# Mutating a minibinder against an integron gene cassette protein

The target was an integron gene cassette protein from Syntrophobacteraceae.

Target sequence: MSGPVLDRRNPSVRRSGTMWLYETDVGIFWIRFSPRGRGRFLLGIDDEELGAYLSPEAAVDDVYLQKSGWPEWDLHPQSRKPEDLSHWTRRDCRA

Starting minibinder: MSERERRAEEEAFRLLREFREIIKNSSSPEELRRAREYYKSAVDEQLAKLDPEAAEVFRKAFERAERKYERKARQ

The two are predicted to dock like this:
Amino acid sequence: MSGPVLDRRNPSVRRSGTMWLYETDVGIFWIRFSPRGRGRFLLGIDDEELGAYLSPEAAVDDVYLQKSGWPEWDLHPQSRKPEDLSHWTRRDCRA
Amino acid sequence: MSERERRAEEEAFRLLREFREIIKNSSSPEELRRAREYYKSAVDEQLAKLDPEAAEVFRKAFERAERKYERKARQ
């Protein structure tokens, strides 16, 4: 990587390969960057898309507040909830 | 929450999970169409018994499942 400023993956420029994961008893929530559409970040669980957000933090807030759009999560008291993005596991897509 | 609402909520969850499973596992357009018709009606019956906010959460989840059905029916 011969770029003047960036690490090998250029993470600040290449958000399209980044995904955040949060495992729960009702499924694995994921957030990924989407270069298309109105929102920039998609929230989902397992194989289902739930919504689109301007930031990954906004998606995390909805999961934390149990407004994710997934009834199995939203309608039951949860003992653990992700207070912020640091509670999620970040993964970079390799293809 | 009342006992009636609790039972309706449990039934709404069951119906939604069943519909999702059929969409995931079926390759029959006829089966998918019949499932959509049946489960939409059955879910709506239970949602009428729920607090409006909970009903809206289920309604949106069912609409999301319907969109997946529509995509699968095309391809």

All structures and binding effects here were computed, and none was tested experimentally.

## The acidic patches and the Pro71/Leu75 surface

With R20V, K24N and K68Y present together, the binder's hold on the target was predicted to loosen sharply. In the starting design, binder Arg20 lay against target Trp70 and formed a salt bridge with target Glu72. Binder Lys68 paired with target Asp47 and Glu48, while binder Lys24 only grazed that aspartate. The candidate could not be placed reliably on the target. Removing positive charges opposite an acidic surface was a plausible cause, though no single mutation could be blamed.

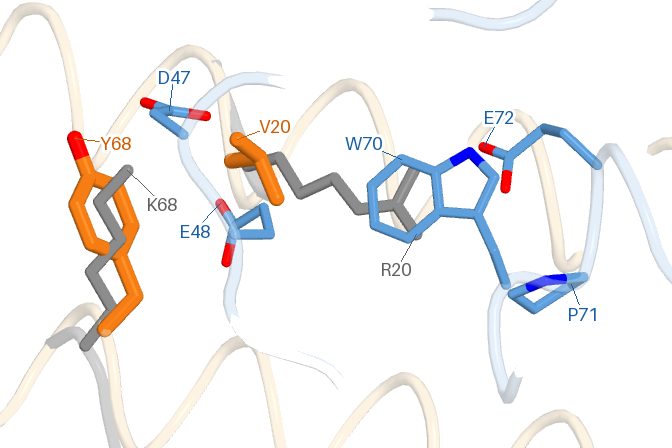
R20V and K68Y overlaid on the earlier pose, with old side chains gray, new ones orange, and target Asp47, Glu48, Trp70, Pro71 and Glu72 blue. Throughout, dashed lines are the polar contacts of just the one model drawn; only those that persist from model to model count as bonds in the text.

Relative to the current lead, still the starting design, V57I made the modelled interaction weaker. Binder Val57, on helix 3, rested on target Pro71 and Leu75. Isoleucine keeps valine's branched shape and adds just one carbon, but there was no dependable model of the complex to show why it fared worse.

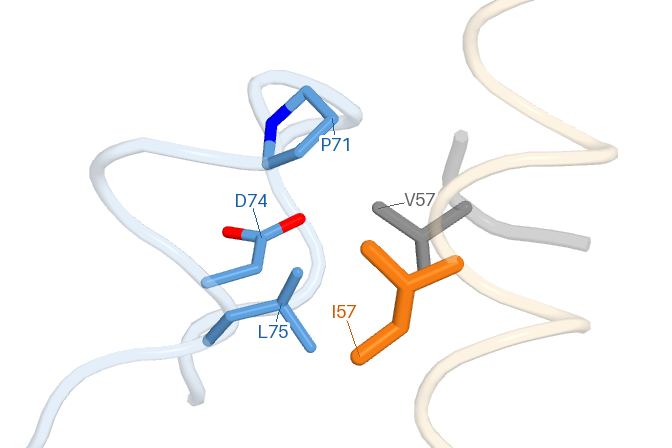
V57I beside target Pro71, Asp74 and Leu75.

For the K68R candidate, binding was expected to be weaker than the current lead's. Lys68, on the binder's helix 3, had bridged target Asp47 and Glu48, and the arginine version found no convincing bound arrangement. Since the charge was preserved, the difference may have come from arginine's longer reach and broad, flat tip.

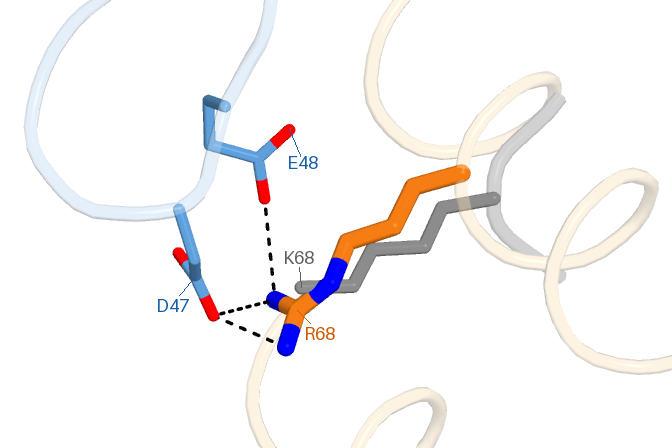
K68R with target Asp47 and Glu48.

## The binder's loop before helix 3

Against this target, D51P made for a much better predicted binder. Neither aspartate nor proline at this binder loop position kept any lasting contact with the target, so direct contacts did not explain the gain. Proline restricts backbone motion and may have steadied the turn into helix 3. This candidate became the current lead, and Pro51 was carried forward.

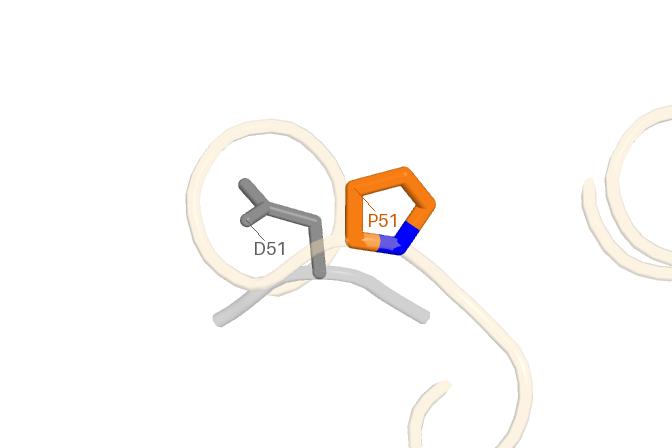
D51P in the binder's loop, with no target residue near enough to be drawn.

## Around target Trp70, Pro71 and Leu75

Modelled engagement of the target by the R20K candidate waned sharply. Binder Arg20, on helix 1, had both lain against target Trp70 and paired with target Glu72, and with lysine the binder's placement became uncertain. Positive charge alone was apparently not enough. Arginine's flat guanidinium group can cover an aromatic ring while donating hydrogen bonds, a combination that lysine imitates poorly.

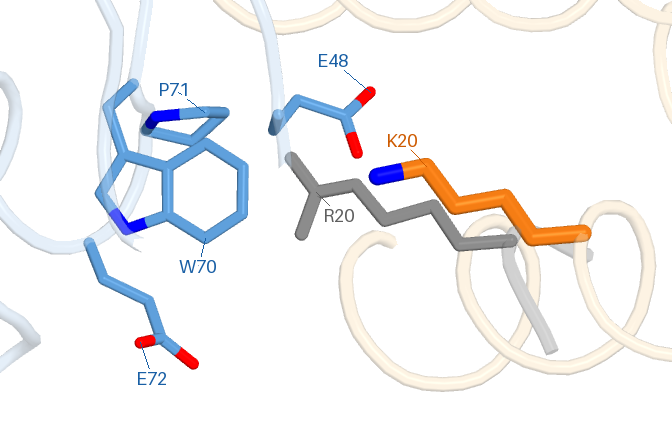
R20K among target Glu48, Trp70, Pro71 and Glu72.

As for V57I, now on the Pro51 background, predicted binding stayed about where it was. Binder Ile57 kept valine's contacts with target Pro71 and Leu75 and also reached target Asp74, while binder Arg64 gained a hydrogen bond to the backbone of target Glu49. The added contacts brought no clear benefit, so valine stayed. The earlier penalty for this mutation suggested that its cost depended on the rest of the binder.

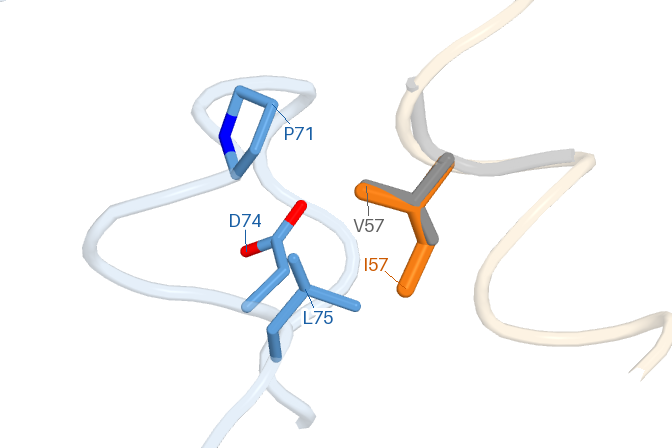
V57I with target Pro71, Asp74 and Leu75.

With K60R in place, the binder's hold was predicted to remain much the same. Neither lysine nor arginine at this helix 3 position engaged the target consistently, so a swap that preserved the charge probably had little to disturb. The current lead kept Lys60.

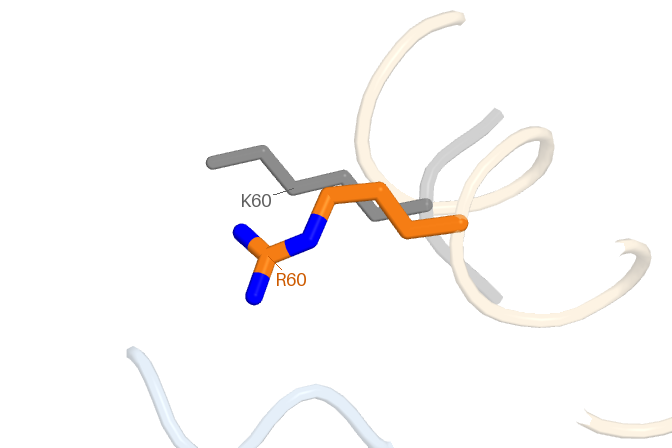
K60R on the binder, with no target residue close enough to show.

Compared with the current lead, E9L, V57I and F58L together weakened the computed interaction. Binder Glu9, on helix 1, had only brushed target Leu75 and His76, whereas its replacement settled against target Leu75, as did binder Ala54. Binder Ile57 and Leu58 both still met target Pro71 and Leu75, but binder Arg64 lost a hydrogen bond to the backbone of target Leu50. Because V57I alone had been neutral on this background, suspicion fell on the other mutations or the combination. Leucine may have touched the same partners as phenylalanine while filling the space less well.

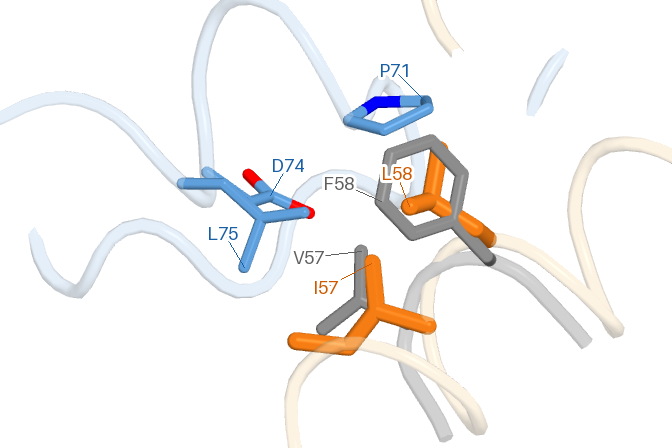
V57I and F58L facing target Pro71, Asp74 and Leu75.

For the candidate carrying F13L, Q46E and K68R, expected binding fell below the current lead's. Binder Phe13, on helix 1, had spread across target Pro71, Glu72, Leu75 and His76, and leucine reached only the glutamate. Binder position 46, on helix 2, stayed clear of the target. Binder position 68 traded a salt bridge with target Glu48 for one with target Glu49, adding packing and a backbone hydrogen bond there. Elsewhere, binder Lys24 picked up target Glu48 and binder Val57 reached target Asp74. These gains perhaps failed to repay the loss of the ring, although K68R had also been unfavorable in the starting design.

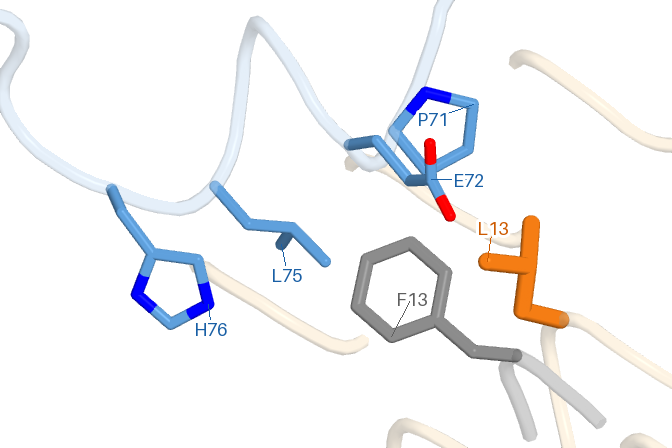
F13L opposite target Pro71, Glu72, Leu75 and His76.

## From target Leu50 and Gly69 across to Leu75

E9Y, A54L and R64F made for a far worse binder in the predictions. Binder Glu9 and Ala54 had been marginal contacts near target Leu75. Binder Arg64, on helix 3, was more involved, leaning on target Leu50 and hydrogen bonding to the backbone of target Leu50 and Gly69. No trustworthy complex emerged. A rigid phenyl ring may have fitted that spot badly, but all three side chains became bulkier or more rigid, and their effects could not be separated.

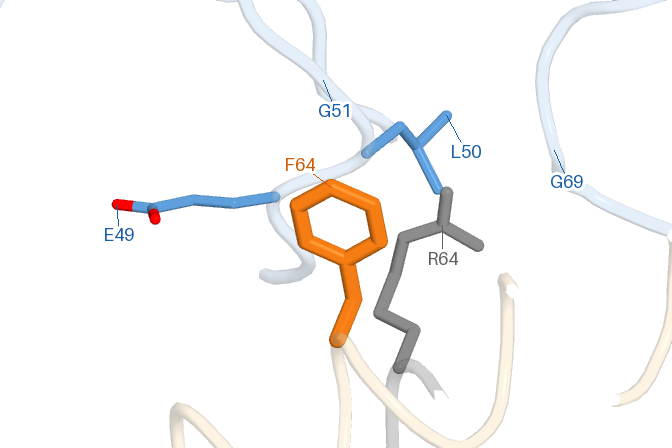
R64F near target Glu49, Leu50, Gly51 and Gly69.

Predicted engagement by the F13M candidate dropped steeply. Binder Met13 still touched target Pro71 and Glu72 but gave up the contacts that phenylalanine had made with target Leu75 and His76. As a lone mutation, this was good evidence that the position needed more than hydrophobicity. A broad, rigid ring probably covered this face of the target helix better than a slender, flexible chain could.

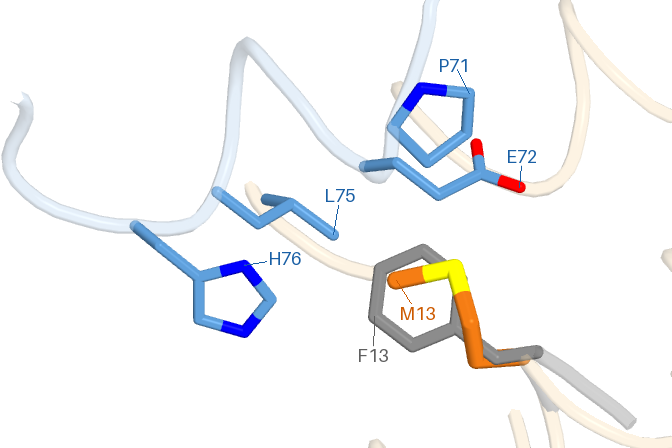
F13M against target Pro71, Glu72, Leu75 and His76.

As for R17Y, A54I and R64M, predicted binding went up substantially. On helix 1, binder Tyr17 replaced arginine's salt bridge to target Glu72 with a hydrogen bond. On helix 3, binder Ile54 sat against target Leu75, which alanine had scarcely reached. Binder Met64 gave up arginine's backbone hydrogen bonds and lay along target Leu50, Ser68 and Gly69.

Nearby polar contacts also rearranged. Binder Arg20 lost its salt bridge with target Glu72, came to rest against target Glu48 and hydrogen bonded to the backbone of target Gly69. Binder Lys24 switched from target Asp47 to Glu48. Better nonpolar fit and this new network may both have helped, but no mutation could be credited alone. All three joined Pro51 in the current lead.

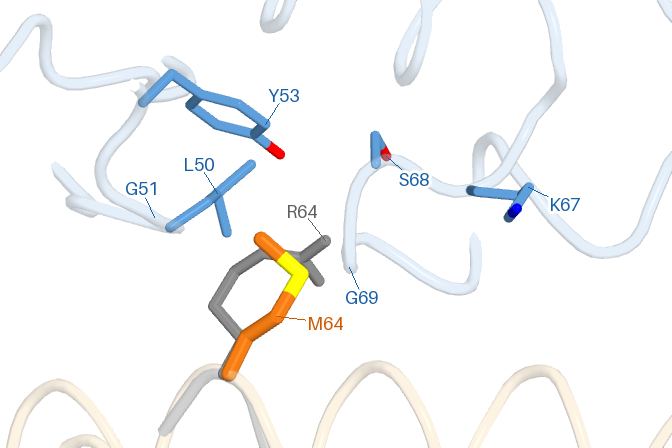
R64M with the old binder overlaid on the new pose, near target Leu50, Gly51, Tyr53, Lys67, Ser68 and Gly69.

Once V57L was present, the binder's modelled hold loosened greatly. Binder Val57 had nestled among target Pro71, Asp74 and Leu75, and the leucine candidate could not be positioned with any certainty. Leucine branches one carbon farther from the backbone than valine or isoleucine. Together with the neutral or unfavorable isoleucine results, this suggested a snug site best suited to a small, beta-branched residue.

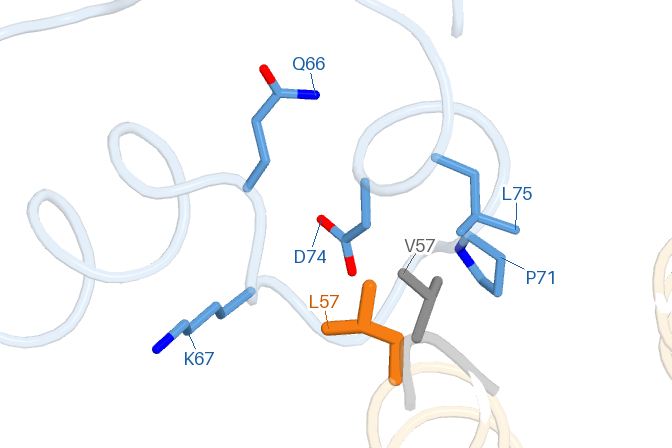
V57L with target Gln66, Lys67, Pro71, Asp74 and Leu75.

## The acidic strand and the Gly69 loop

Relative to the current lead, K24G made the predicted interaction much weaker. Binder Lys24 had formed a salt bridge with target Glu48, and glycine offered no steady contact in its place. The lost charge pair was the simplest explanation, although glycine's flexibility may also have destabilized helix 1.

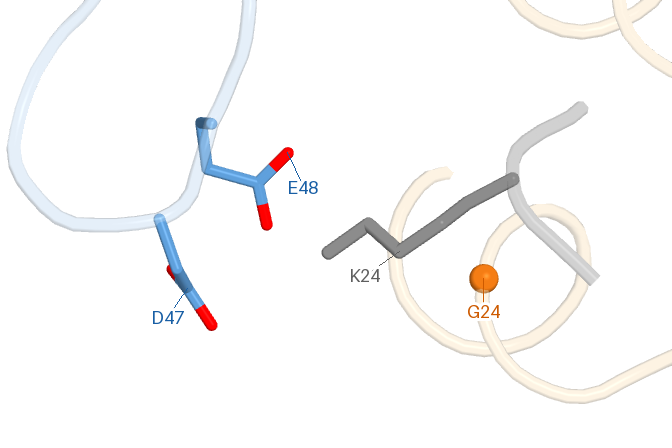
K24G across from target Asp47 and Glu48.

For the E9H, R20A and K24D candidate, binding was expected to be far weaker than the current lead's. Binder Glu9 had merely skimmed target Leu75, but binder Arg20 had engaged target Glu48, Gly69 and Trp70, and binder Lys24 had paired with the same glutamate. The new complex was too uncertain to read. Alanine removed most of the arginine side chain and aspartate reversed the charge facing an acidic patch, either of which could have been costly.

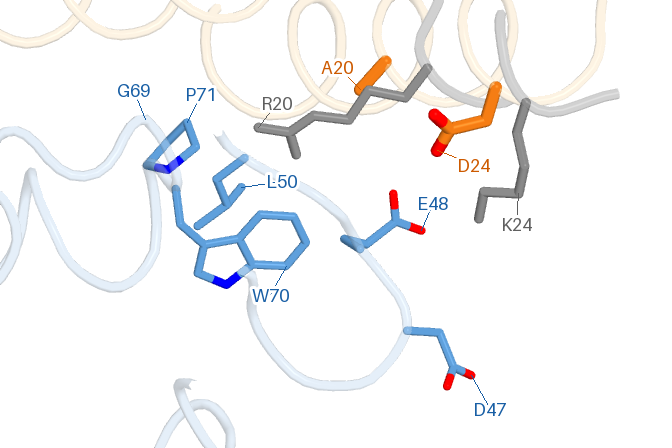
R20A and K24D near target Asp47, Glu48, Leu50, Gly69, Trp70 and Pro71.

Against the target, A61G made for a much poorer predicted binder. The methyl group of binder Ala61, on helix 3, had fitted against target Gly69 and Pro71, which glycine hardly reached. Binder Tyr17 lost its hydrogen bond to target Glu72, and binder Arg20 left target Glu48 and Gly69 to pair with that residue again. New links from binder Lys24 to target Asp47 and from binder Lys60 to the backbone of target Lys67 did not compensate. The methyl probably helped to seat the helix and keep it rigid.

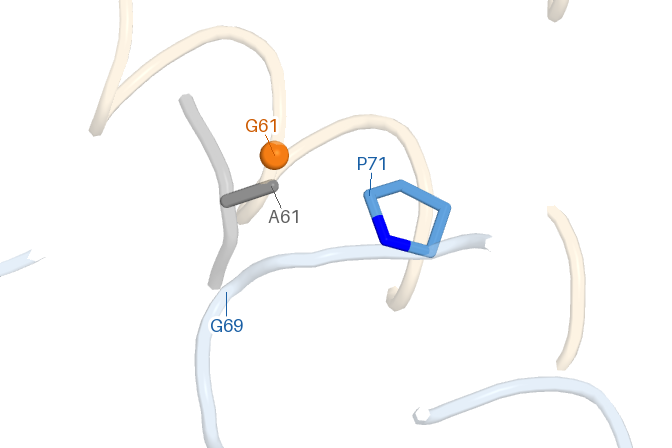
A61G next to target Gly69 and Pro71.

## The binder's aromatic residues and the far end of helix 3

Computed engagement by the F58L, M64D and R71W candidate fell away markedly. Binder Phe58 had covered target Pro71 and Leu75, binder Met64 had lain along target Leu50, Ser68 and Gly69, and binder Arg71 had formed a salt bridge with target Glu49. Without a reliable bound structure, the cause stayed open. The candidate shrank a hydrophobic side chain, put an acid where methionine had packed and removed a charge partner, all at once.

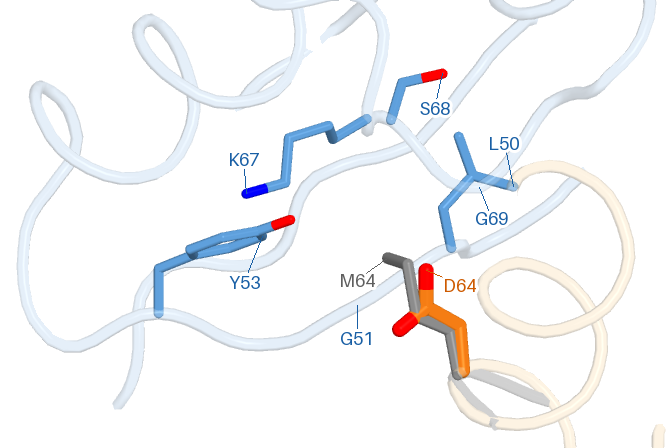
M64D overlaid on the earlier pose, with target Leu50, Gly51, Tyr53, Lys67, Ser68 and Gly69.

In the case of F13L, Y17R and R71V, predicted binding went down. Binder Leu13 kept target Pro71 and Glu72 but lost target Leu75. Binder Arg17 did not replace tyrosine's hydrogen bond to target Glu72, and binder Val71 could not pair with target Glu49. Binder Arg20 also slipped off target Glu48, while binder Glu9 gained packing with target Leu75 and binder Lys68 bonded to the backbone of target Glu49. The causes were entangled, but every replacement of binder Phe13 had lost its reach to target Leu75.

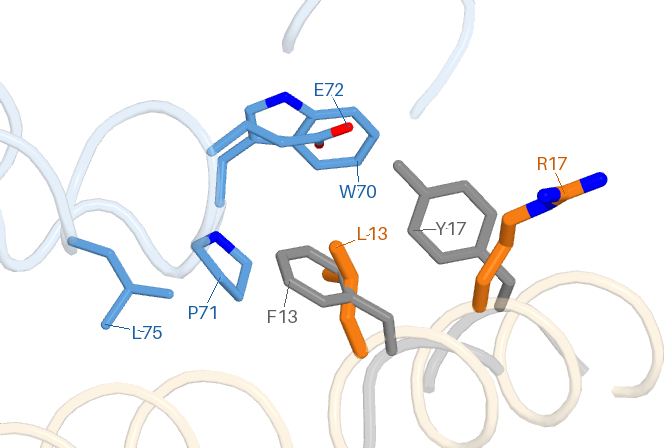
F13L and Y17R beside target Trp70, Pro71, Glu72 and Leu75.

With F58N present, the binder's hold was predicted to slacken severely. Phe58, on the binder's helix 3, had pressed against target Pro71 and Leu75, and the asparagine candidate had no well-defined position on the target. A short polar amide was presumably a poor partner for those nonpolar side chains, which offer it no hydrogen bonds.

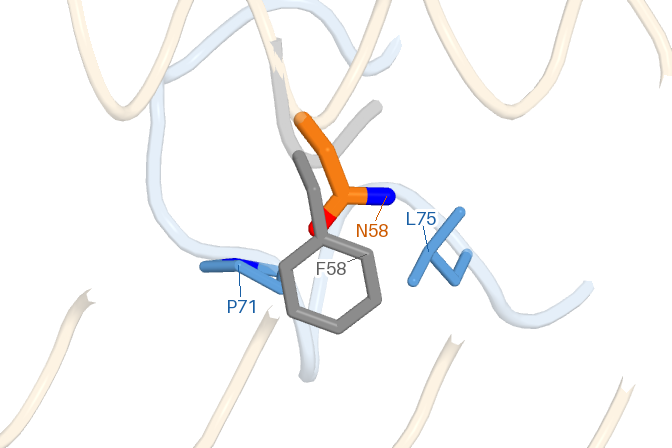
F58N facing target Pro71 and Leu75.

## The whole interface

The best design overall carried R17Y, D51P, A54I and R64M, and was predicted to bind far better than the starting minibinder.

Final sequence: MSERERRAEEEAFRLLYEFREIIKNSSSPEELRRAREYYKSAVDEQLAKLPPEIAEVFRKAFEMAERKYERKARQ

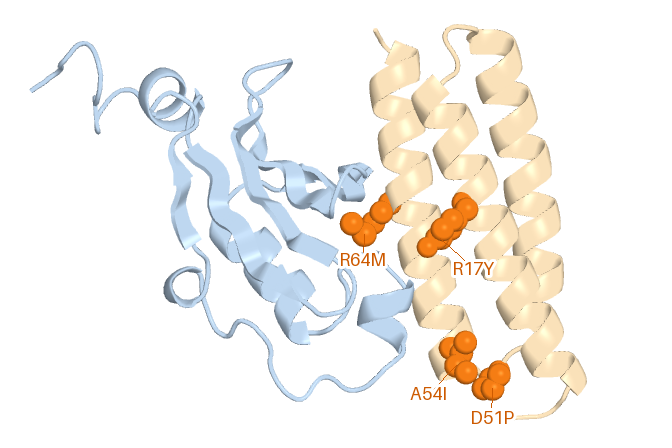
The final complex, with the target pale blue, the binder pale orange and the side chains changed from the start shown as orange spheres.

The predictions favored a closely fitted hydrophobic surface over target Pro71 and Leu75. On the binder, that meant aromatic rings at Phe13 and Phe58, a compact branched residue at Val57 and the methyl of Ala61, with Leu16 and Ile54 adding to the packing. Binder Met64 extended that surface to target Leu50 and the Ser68/Gly69 loop, and binder Tyr17 hydrogen bonded to target Glu72. The binder's Tyr17, Ile54 and Met64 were supported as a set, whereas its loop Pro51 helped on its own without steady target contact.

Along the acidic edge, the predictions favored positive side chains: specifically arginine at binder position 20 against target Trp70, and lysine at binder position 24 opposite target Glu48. The binder's Lys68 and Arg71 met target Glu49, though position 71 was never changed alone. The changes to avoid in the binder were losing the ring at 13 or 58, leucine at 57, glycine at 24 or 61, and stripping or reversing the positive charges. Even swaps that kept the charge, lysine at 20 and arginine at 68, lowered predicted binding.